The target is a bacterial DUF465 domain-containing protein: MDDEEAEREALERQLAELRAAHRALDARIARLEAEGVVDRLELQRLKKQKLALRDRIALLERYRLPDIIA

The starting binder is an antibody Fv: VH: QVQLQQSGPRLVRPSQTLSLTCAISGDLLSSSGREWSWIRQSPSRGLEWLGRTQKLLRWINDYAVSVKSRITVNPDTSRNQFTLQLNSVTPEDTALYYCARFHLGGRDDFADYWGQGTLVTVSS VL: QSALTQPASVSGSPGQSITISCTGTSSDIWKRNSVSWYQQHPDKAPKVLLYDNSKRPSGVSSRFSGSKSGNTASLTISGLQAEDQADYHCSSENFLGIMVFGGGTKLTVL

The predicted pose of the binder on its target:
């Protein structure tokens, strides 16, 4: 059993979960915009959550790559 | 069999740094599928998750927004322990501090082992 | 970021059933959308009772059961006993997988 393989699998699992959350949030924002949003503060809050998800995904994407010799 | 043993000072002065240590026995800090967290409890705020560290190819930390600018969680694999460092404390940081292990079992995350708790008072 | 809302206190008599609620807002994005419950006696660390809304770890009595409908999770304690007098906390994970606790519920056994 290789601890590095287990860590990579856990990282990939977290990435998949974050990507699913990002898609769900994106769809929710799109629905609210299509319905003519009444609460602009709520829409702003959701967009901030989407940015946080994007930043976390980018961080984990950077760590999933094998070290590359310079 | 897993035990989390806390240590550190119980009295800290305002503006100083609160430092606590959680020593692990019966498990390895670097084992995959674990998250190592700090949680505090006060009458006014109840249970409050502060932050975690976990090994996902790299040590990756996450912190609560409320303390993000002041907190560091450090793993120490050679001593099989992890620490909490909270800078610039005020009396509002007075609380009962716990370390905890989250076992990810591939399902829901829950804290299955807790340290004994350390009551930290921030006072002049 | 929204909090999980619990009643501040509940009470019941020995042998009865009681239910403690935990409600989040529908506007939040929750990772896996599941709730865990912890029991805490005075001067002790919390102990997990339920995870994934209704699952019991080994050693937890079947008198503790849970469910979730919409944005509200429920912990039910049947056959109430004096030793059930404690604080009860619900928790879940927000969109980044960060743990969030409810405010806690003090159960009094009369």

The site is largely helical. At the start, CDR-H2 lies against target Glu7 to Gln14 and reaches Tyr63 and Asp67. CDR-L1 meets charged target residues including Glu17 and Arg45, while CDR-L3 covers Gln49, Ala52 and Leu53.

Binder residues are marked VH or VL and numbered sequentially along each chain; unmarked residues are the target's. All structures and binding effects here are computed, not measured. Each step modifies the baseline, the best design so far.

## Step 1: VH Asp109

Problem: Does binding survive VH aspartate 109 to asparagine intact?

Solution: No, predicted binding weakens sharply. This CDR-H3 aspartate has no steady target contact, and the variant cannot be placed reliably. Contacts do not explain the loss.

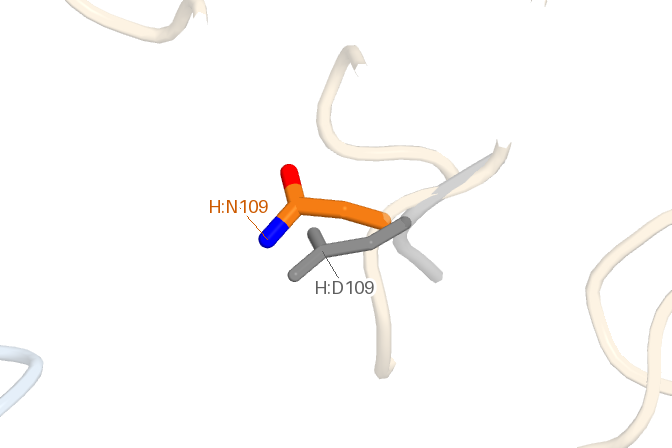
VH aspartate 109 to asparagine, overlaid on the baseline pose, with the old side chain gray, the new orange, and no target residue (otherwise blue) in range. Throughout, dashed lines are the polar contacts of just the one model drawn; only those that persist from model to model count as bonds in the text.

## Step 2: VH Ser31

Problem: Does VH serine 31 to asparagine retain, exceed or fall short of baseline binding?

Solution: It is predicted to fall far short. The CDR-H1 serine makes no lasting contact and the variant's position is uncertain, leaving the cause open.

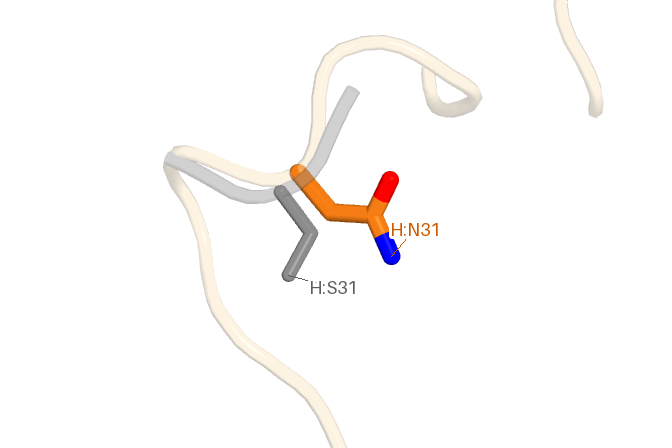
VH serine 31 to asparagine, overlaid on the baseline pose, with no target residue nearby.

## Step 3: VH Gln54, VL Ser27

Problem: How do VH glutamine 54 to tyrosine and VL serine 27 to tyrosine alter recognition?

Solution: Predicted recognition worsens greatly. VH Gln54 hydrogen-bonds to Gln14, and VL Ser27 to Arg28, Glu42 and Arg45. The variant has no dependable placement. Bulky rings may disrupt these polar contacts, though either substitution could be responsible.

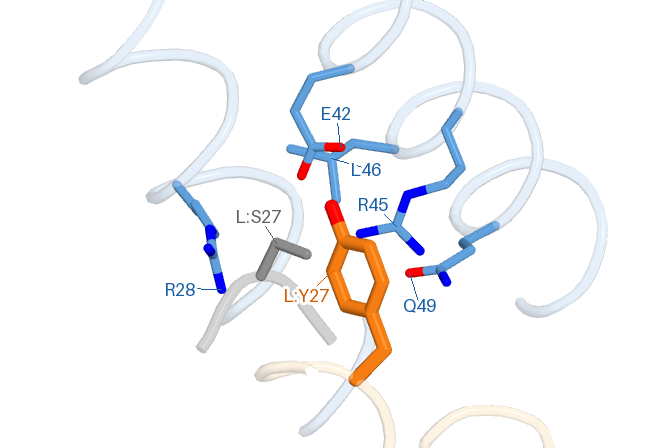
VL serine 27 to tyrosine, overlaid beside target Arg28, Glu42, Arg45, Leu46 and Gln49.

## Step 4: VL Trp30

Problem: Does VL tryptophan 30 to glycine enhance binding?

Solution: No, it greatly reduces predicted binding. The tryptophan has no stable contact here, yet the variant cannot be positioned with confidence. Replacing a large ring with flexible glycine may loosen CDR-L1.

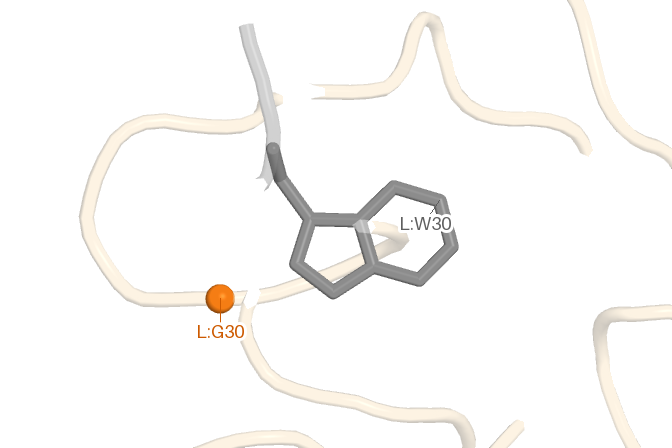
VL tryptophan 30 to glycine, overlaid on the baseline pose, with no target residue in range.

## Step 5: VH Ile60, VL Trp30

Problem: Is VH isoleucine 60 to leucine with VL tryptophan 30 to glycine an upgrade?

Solution: No, it is a predicted downgrade. VH Ile60 rests against Tyr63, but the variant's placement is too uncertain to show whether leucine does. The glycine, harmful alone, is the likelier cause.

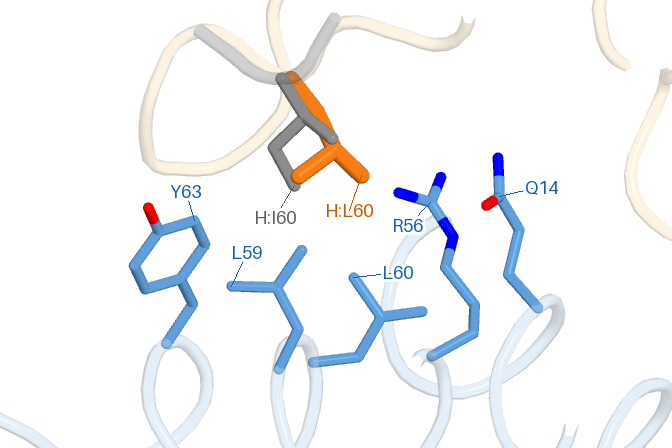
VH isoleucine 60 to leucine, overlaid beside target Gln14, Arg56, Leu59, Leu60 and Tyr63.

## Step 6: VH Lys55, VH Leu56

Problem: Does binding survive VH lysine 55 to asparagine and VH leucine 56 to asparagine?

Solution: No, modelled binding weakens severely. The lysine lies against Glu7 in a salt bridge, and the leucine covers Ala10 and Leu11. No clear arrangement emerges for the variant. Asparagine supplies neither positive charge nor comparable hydrophobic surface, and either loss could matter.

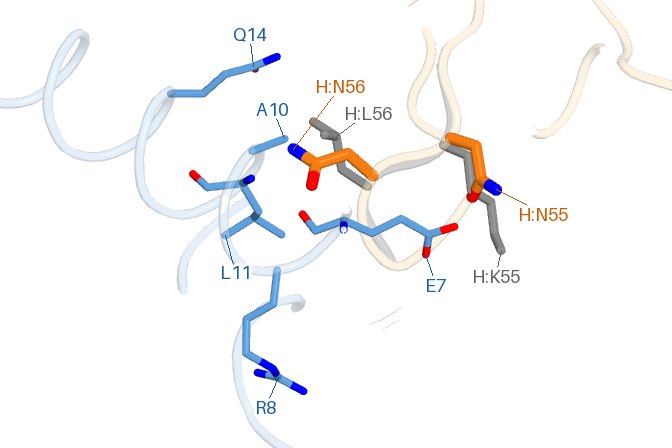
VH lysine 55 and leucine 56 to asparagine, overlaid beside target Glu7, Arg8, Ala10, Leu11 and Gln14.

## Step 7: VH Arg58, VL Ser27

Problem: Does VH arginine 58 to asparagine with VL serine 27 to tyrosine match, exceed or fall short of the baseline?

Solution: Its predicted binding falls far short. The arginine packs against Tyr63 and pairs with Asp67, a combination that short, neutral asparagine is unlikely to reproduce. However, the variant has no reliable placement, and the tyrosine also features in step 3's loss.

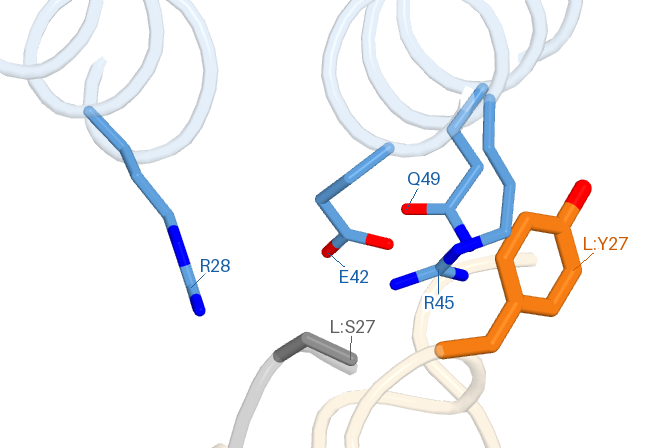
VL serine 27 to tyrosine, overlaid beside target Arg28, Glu42, Arg45 and Gln49.

## Step 8: VH Leu104, VL Glu93

Problem: How do VH leucine 104 to glutamine and VL glutamate 93 to arginine alter recognition?

Solution: Predicted recognition improves, and both substitutions enter the baseline. Neither original residue steadily touches the target. VH Gln104 now grazes Ala10 and Gln14, VL Arg93 makes no lasting contact, and VL Leu96 loses its packing against Arg56. An amide may suit polar Gln14 better than leucine does, but neither substitution is tested alone.

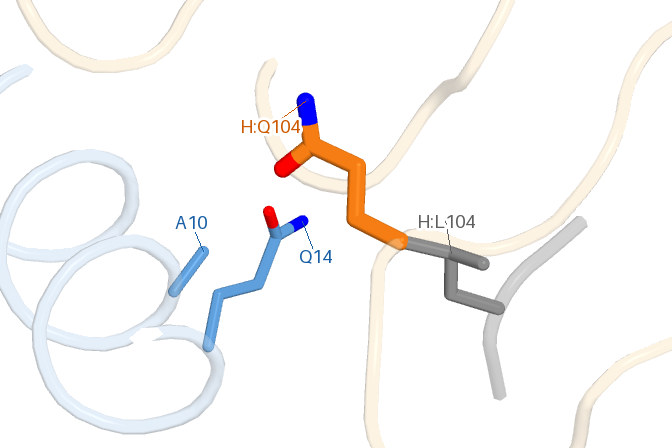
VH leucine 104 to glutamine, with target Ala10 and Gln14.

## Step 9: VH Arg58, VH Gly106

Problem: Do VH arginine 58 to isoleucine and VH glycine 106 to glutamate enhance binding?

Solution: No, computed binding drops steeply. In this baseline, the arginine lies against Tyr63 and the glycine brushes Glu17. The variant cannot be placed confidently. Isoleucine may lack the necessary reach, or the new glutamate may repel Glu17.

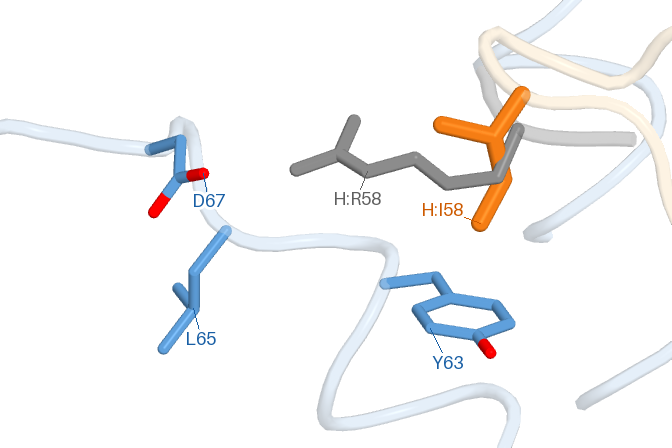
VH arginine 58 to isoleucine, overlaid beside target Tyr63, Leu65 and Asp67.

## Step 10: VH Ser32, VH Ile60

Problem: Is VH serine 32 to alanine with VH isoleucine 60 to leucine an upgrade?

Solution: Yes, it is a predicted upgrade, and both are carried forward. The serine packs against Ala6, while the alanine meets both Ala6 and Glu7. VH Leu60 keeps the Tyr63 contact. Nearby, VH Arg58 gains a hydrogen bond to the Arg62 backbone, and VH Trp59 a backbone hydrogen bond with Tyr63. CDR-H2 may be seated better, though the credit belongs to the pair.

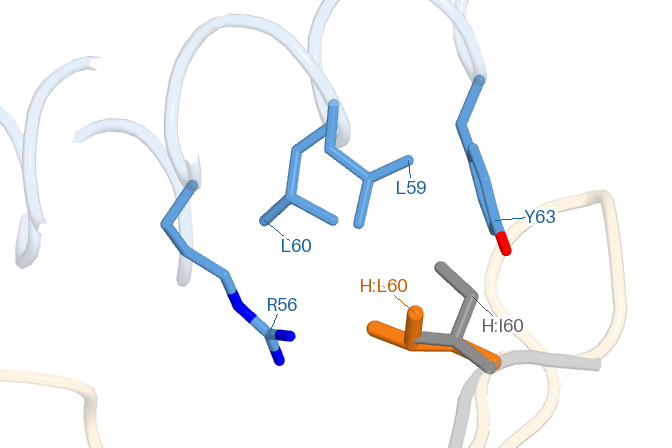
VH isoleucine 60 to leucine, with target Arg56, Leu59, Leu60 and Tyr63.

## Step 11: VL Arg32

Problem: Does binding survive VL arginine 32 to phenylalanine intact?

Solution: Yes, predicted binding is about the same, and the baseline stays. The arginine rests on Ala20, while the phenylalanine finds no steady partner. That small contact appears dispensable here.

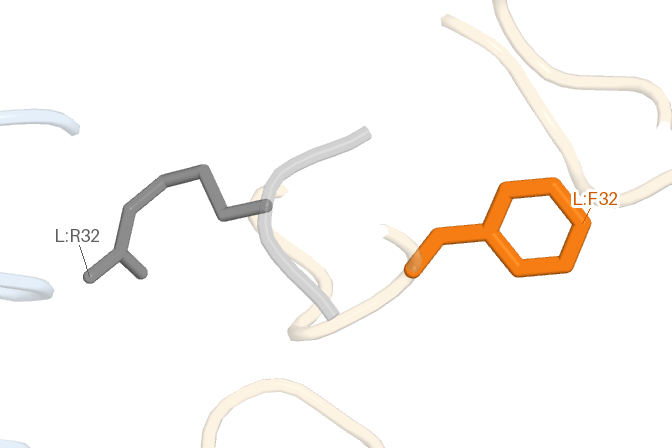
VL arginine 32 to phenylalanine, with the baseline overlaid on the new pose and no target residue in range.

## Step 12: VH Ser30, VL Phe95

Problem: Does VH serine 30 to arginine with VL phenylalanine 95 to threonine retain, exceed or fall short of baseline binding?

Solution: It roughly retains predicted binding and is not adopted. Where the serine skims Glu7, VH Arg30 forms a salt bridge with Asp3. The phenylalanine covers Gln49, Ala52 and Leu53, whereas the smaller threonine meets Ala21. Elsewhere, VL Ser26 gains a hydrogen bond to Arg28 and VL Trp30 packs against Ala24, but VH Gln104 loses a hydrogen bond to Gln14. Gains and losses may cancel.

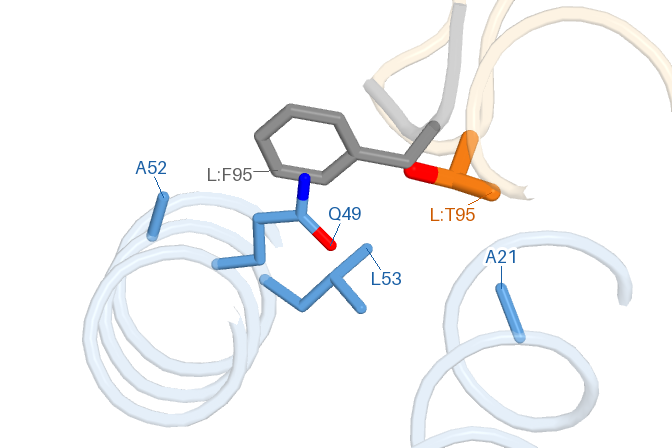
VL phenylalanine 95 to threonine, with target Ala21, Gln49, Ala52 and Leu53.

## Step 13: VL Phe95, VL Leu96

Problem: How do VL phenylalanine 95 to tyrosine and VL leucine 96 to aspartate alter recognition?

Solution: Modelled recognition becomes far worse. Together the original residues cover Gln49, Ala52, Leu53 and, in this baseline, Arg56. The variant has no trustworthy placement. Burying aspartate against hydrophobic Ala52 and Leu53 is probably costly, although the tyrosine hydroxyl may contribute.

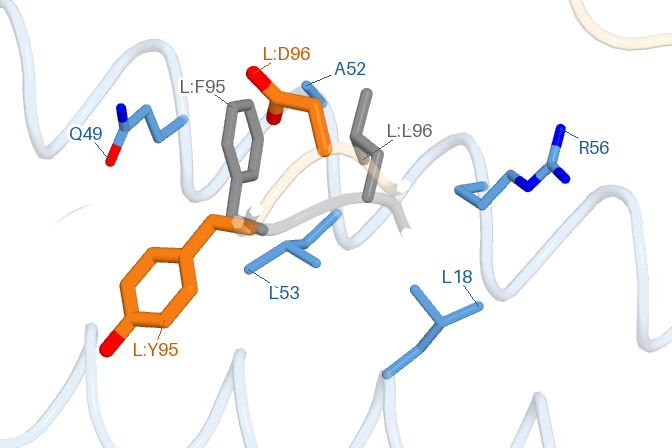
VL phenylalanine 95 to tyrosine and VL leucine 96 to aspartate, overlaid beside target Leu18, Gln49, Ala52, Leu53 and Arg56.

## Step 14: VL Ser34

Problem: Does VL serine 34 to glycine enhance binding?

Solution: Yes, it enhances predicted binding and joins the baseline. Neither residue holds a target contact, but VL Trp30 gains packing against Ala24. The effect seems indirect: glycine may let CDR-L1 bring that ring onto the helix.

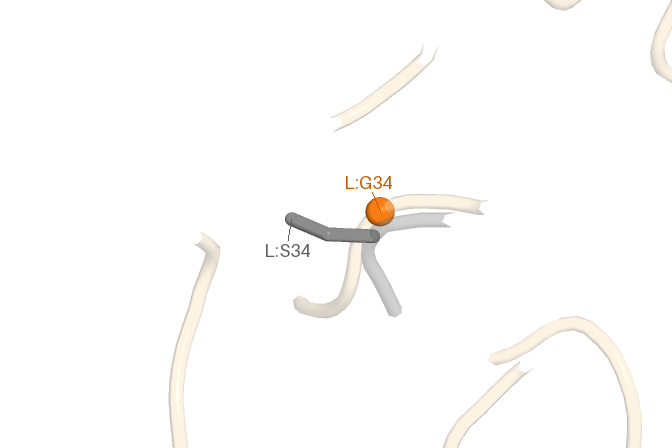
VL serine 34 to glycine, with no target residue close enough to draw.

## Step 15: VL Arg32, VL Asn33

Problem: Is VL arginine 32 to phenylalanine with VL asparagine 33 to leucine an upgrade?

Solution: No, it is a predicted downgrade. In this baseline the arginine forms a salt bridge with Glu17 besides touching Ala20. Phenylalanine instead settles on Ala24, which VL Trp30 no longer contacts. Neither residue at VL 33 steadily engages the target. Since phenylalanine alone is neutral in step 11, the loss may reflect the added leucine or the altered baseline, with its salt bridge and tryptophan packing to lose.

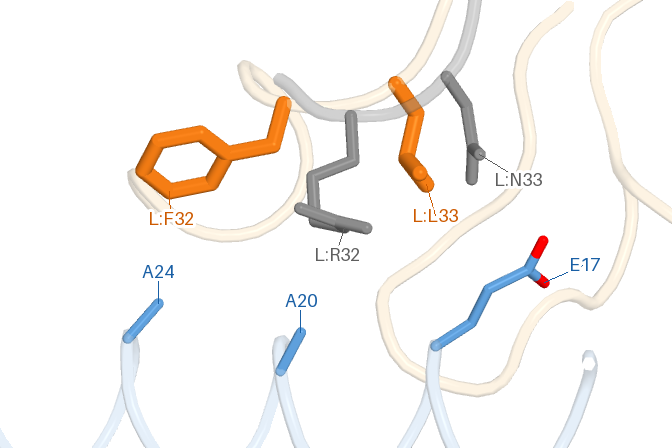
VL arginine 32 to phenylalanine and VL asparagine 33 to leucine, with target Glu17, Ala20 and Ala24.

## What the target favors

The best design comes from step 14: VH: QVQLQQSGPRLVRPSQTLSLTCAISGDLLSSAGREWSWIRQSPSRGLEWLGRTQKLLRWLNDYAVSVKSRITVNPDTSRNQFTLQLNSVTPEDTALYYCARFHQGGRDDFADYWGQGTLVTVSS VL: QSALTQPASVSGSPGQSITISCTGTSSDIWKRNGVSWYQQHPDKAPKVLLYDNSKRPSGVSSRFSGSKSGNTASLTISGLQAEDQADYHCSSRNFLGIMVFGGGTKLTVL

It carries VH Ala32, Leu60 and Gln104, with VL Gly34 and Arg93. Its predicted binding is far better than the starting design's, with moderate confidence in the interface.

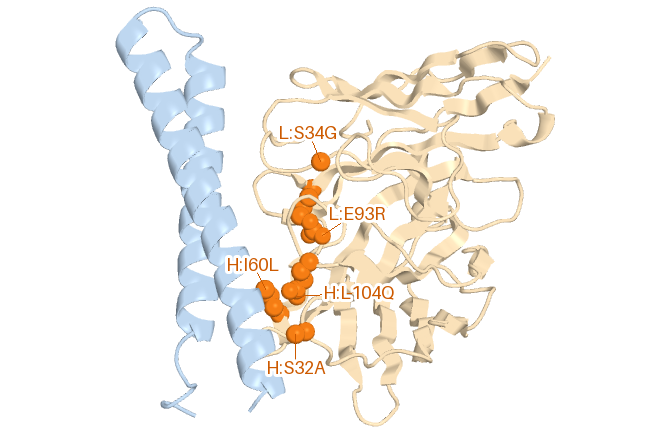
The final complex, with the target pale blue, the binder pale orange and the substituted side chains as orange spheres.

The predictions favor an interface led by CDR-H2. Polar VH Gln54 meets Gln14, positive VH Lys55 pairs with Glu7, hydrophobic VH Leu56 covers Ala10 and Leu11, and VH Leu57 lies along Glu4, Glu7 and Arg8. Long VH Arg58 and aliphatic VH Leu60 pack against Tyr63, supported by backbone hydrogen bonds.

In VL, they favor hydrophobic cover: VL Trp30 over Ala21, Ala24 and Leu25, and VL Phe95 and Leu96 around Leu53. Positive VL Arg32 complements Glu17, although it and VL Phe95 are replaceable in some settings. At the margins, glycine helps at VL 34, while small VH Ala32, polar VH Gln104 and positive VL Arg93 are supported only as members of pairs.

The predictions argue against shortening VH Arg58, placing asparagines at VH 55 and 56, adding bulk at VL 27, or introducing acids at VH 106 and VL 96, all on evidence from paired substitutions. They also discourage treating residues without contacts as free to change: single substitutions at VH Ser31, VH Asp109 and VL Trp30 each sharply weaken the starting design's predicted binding.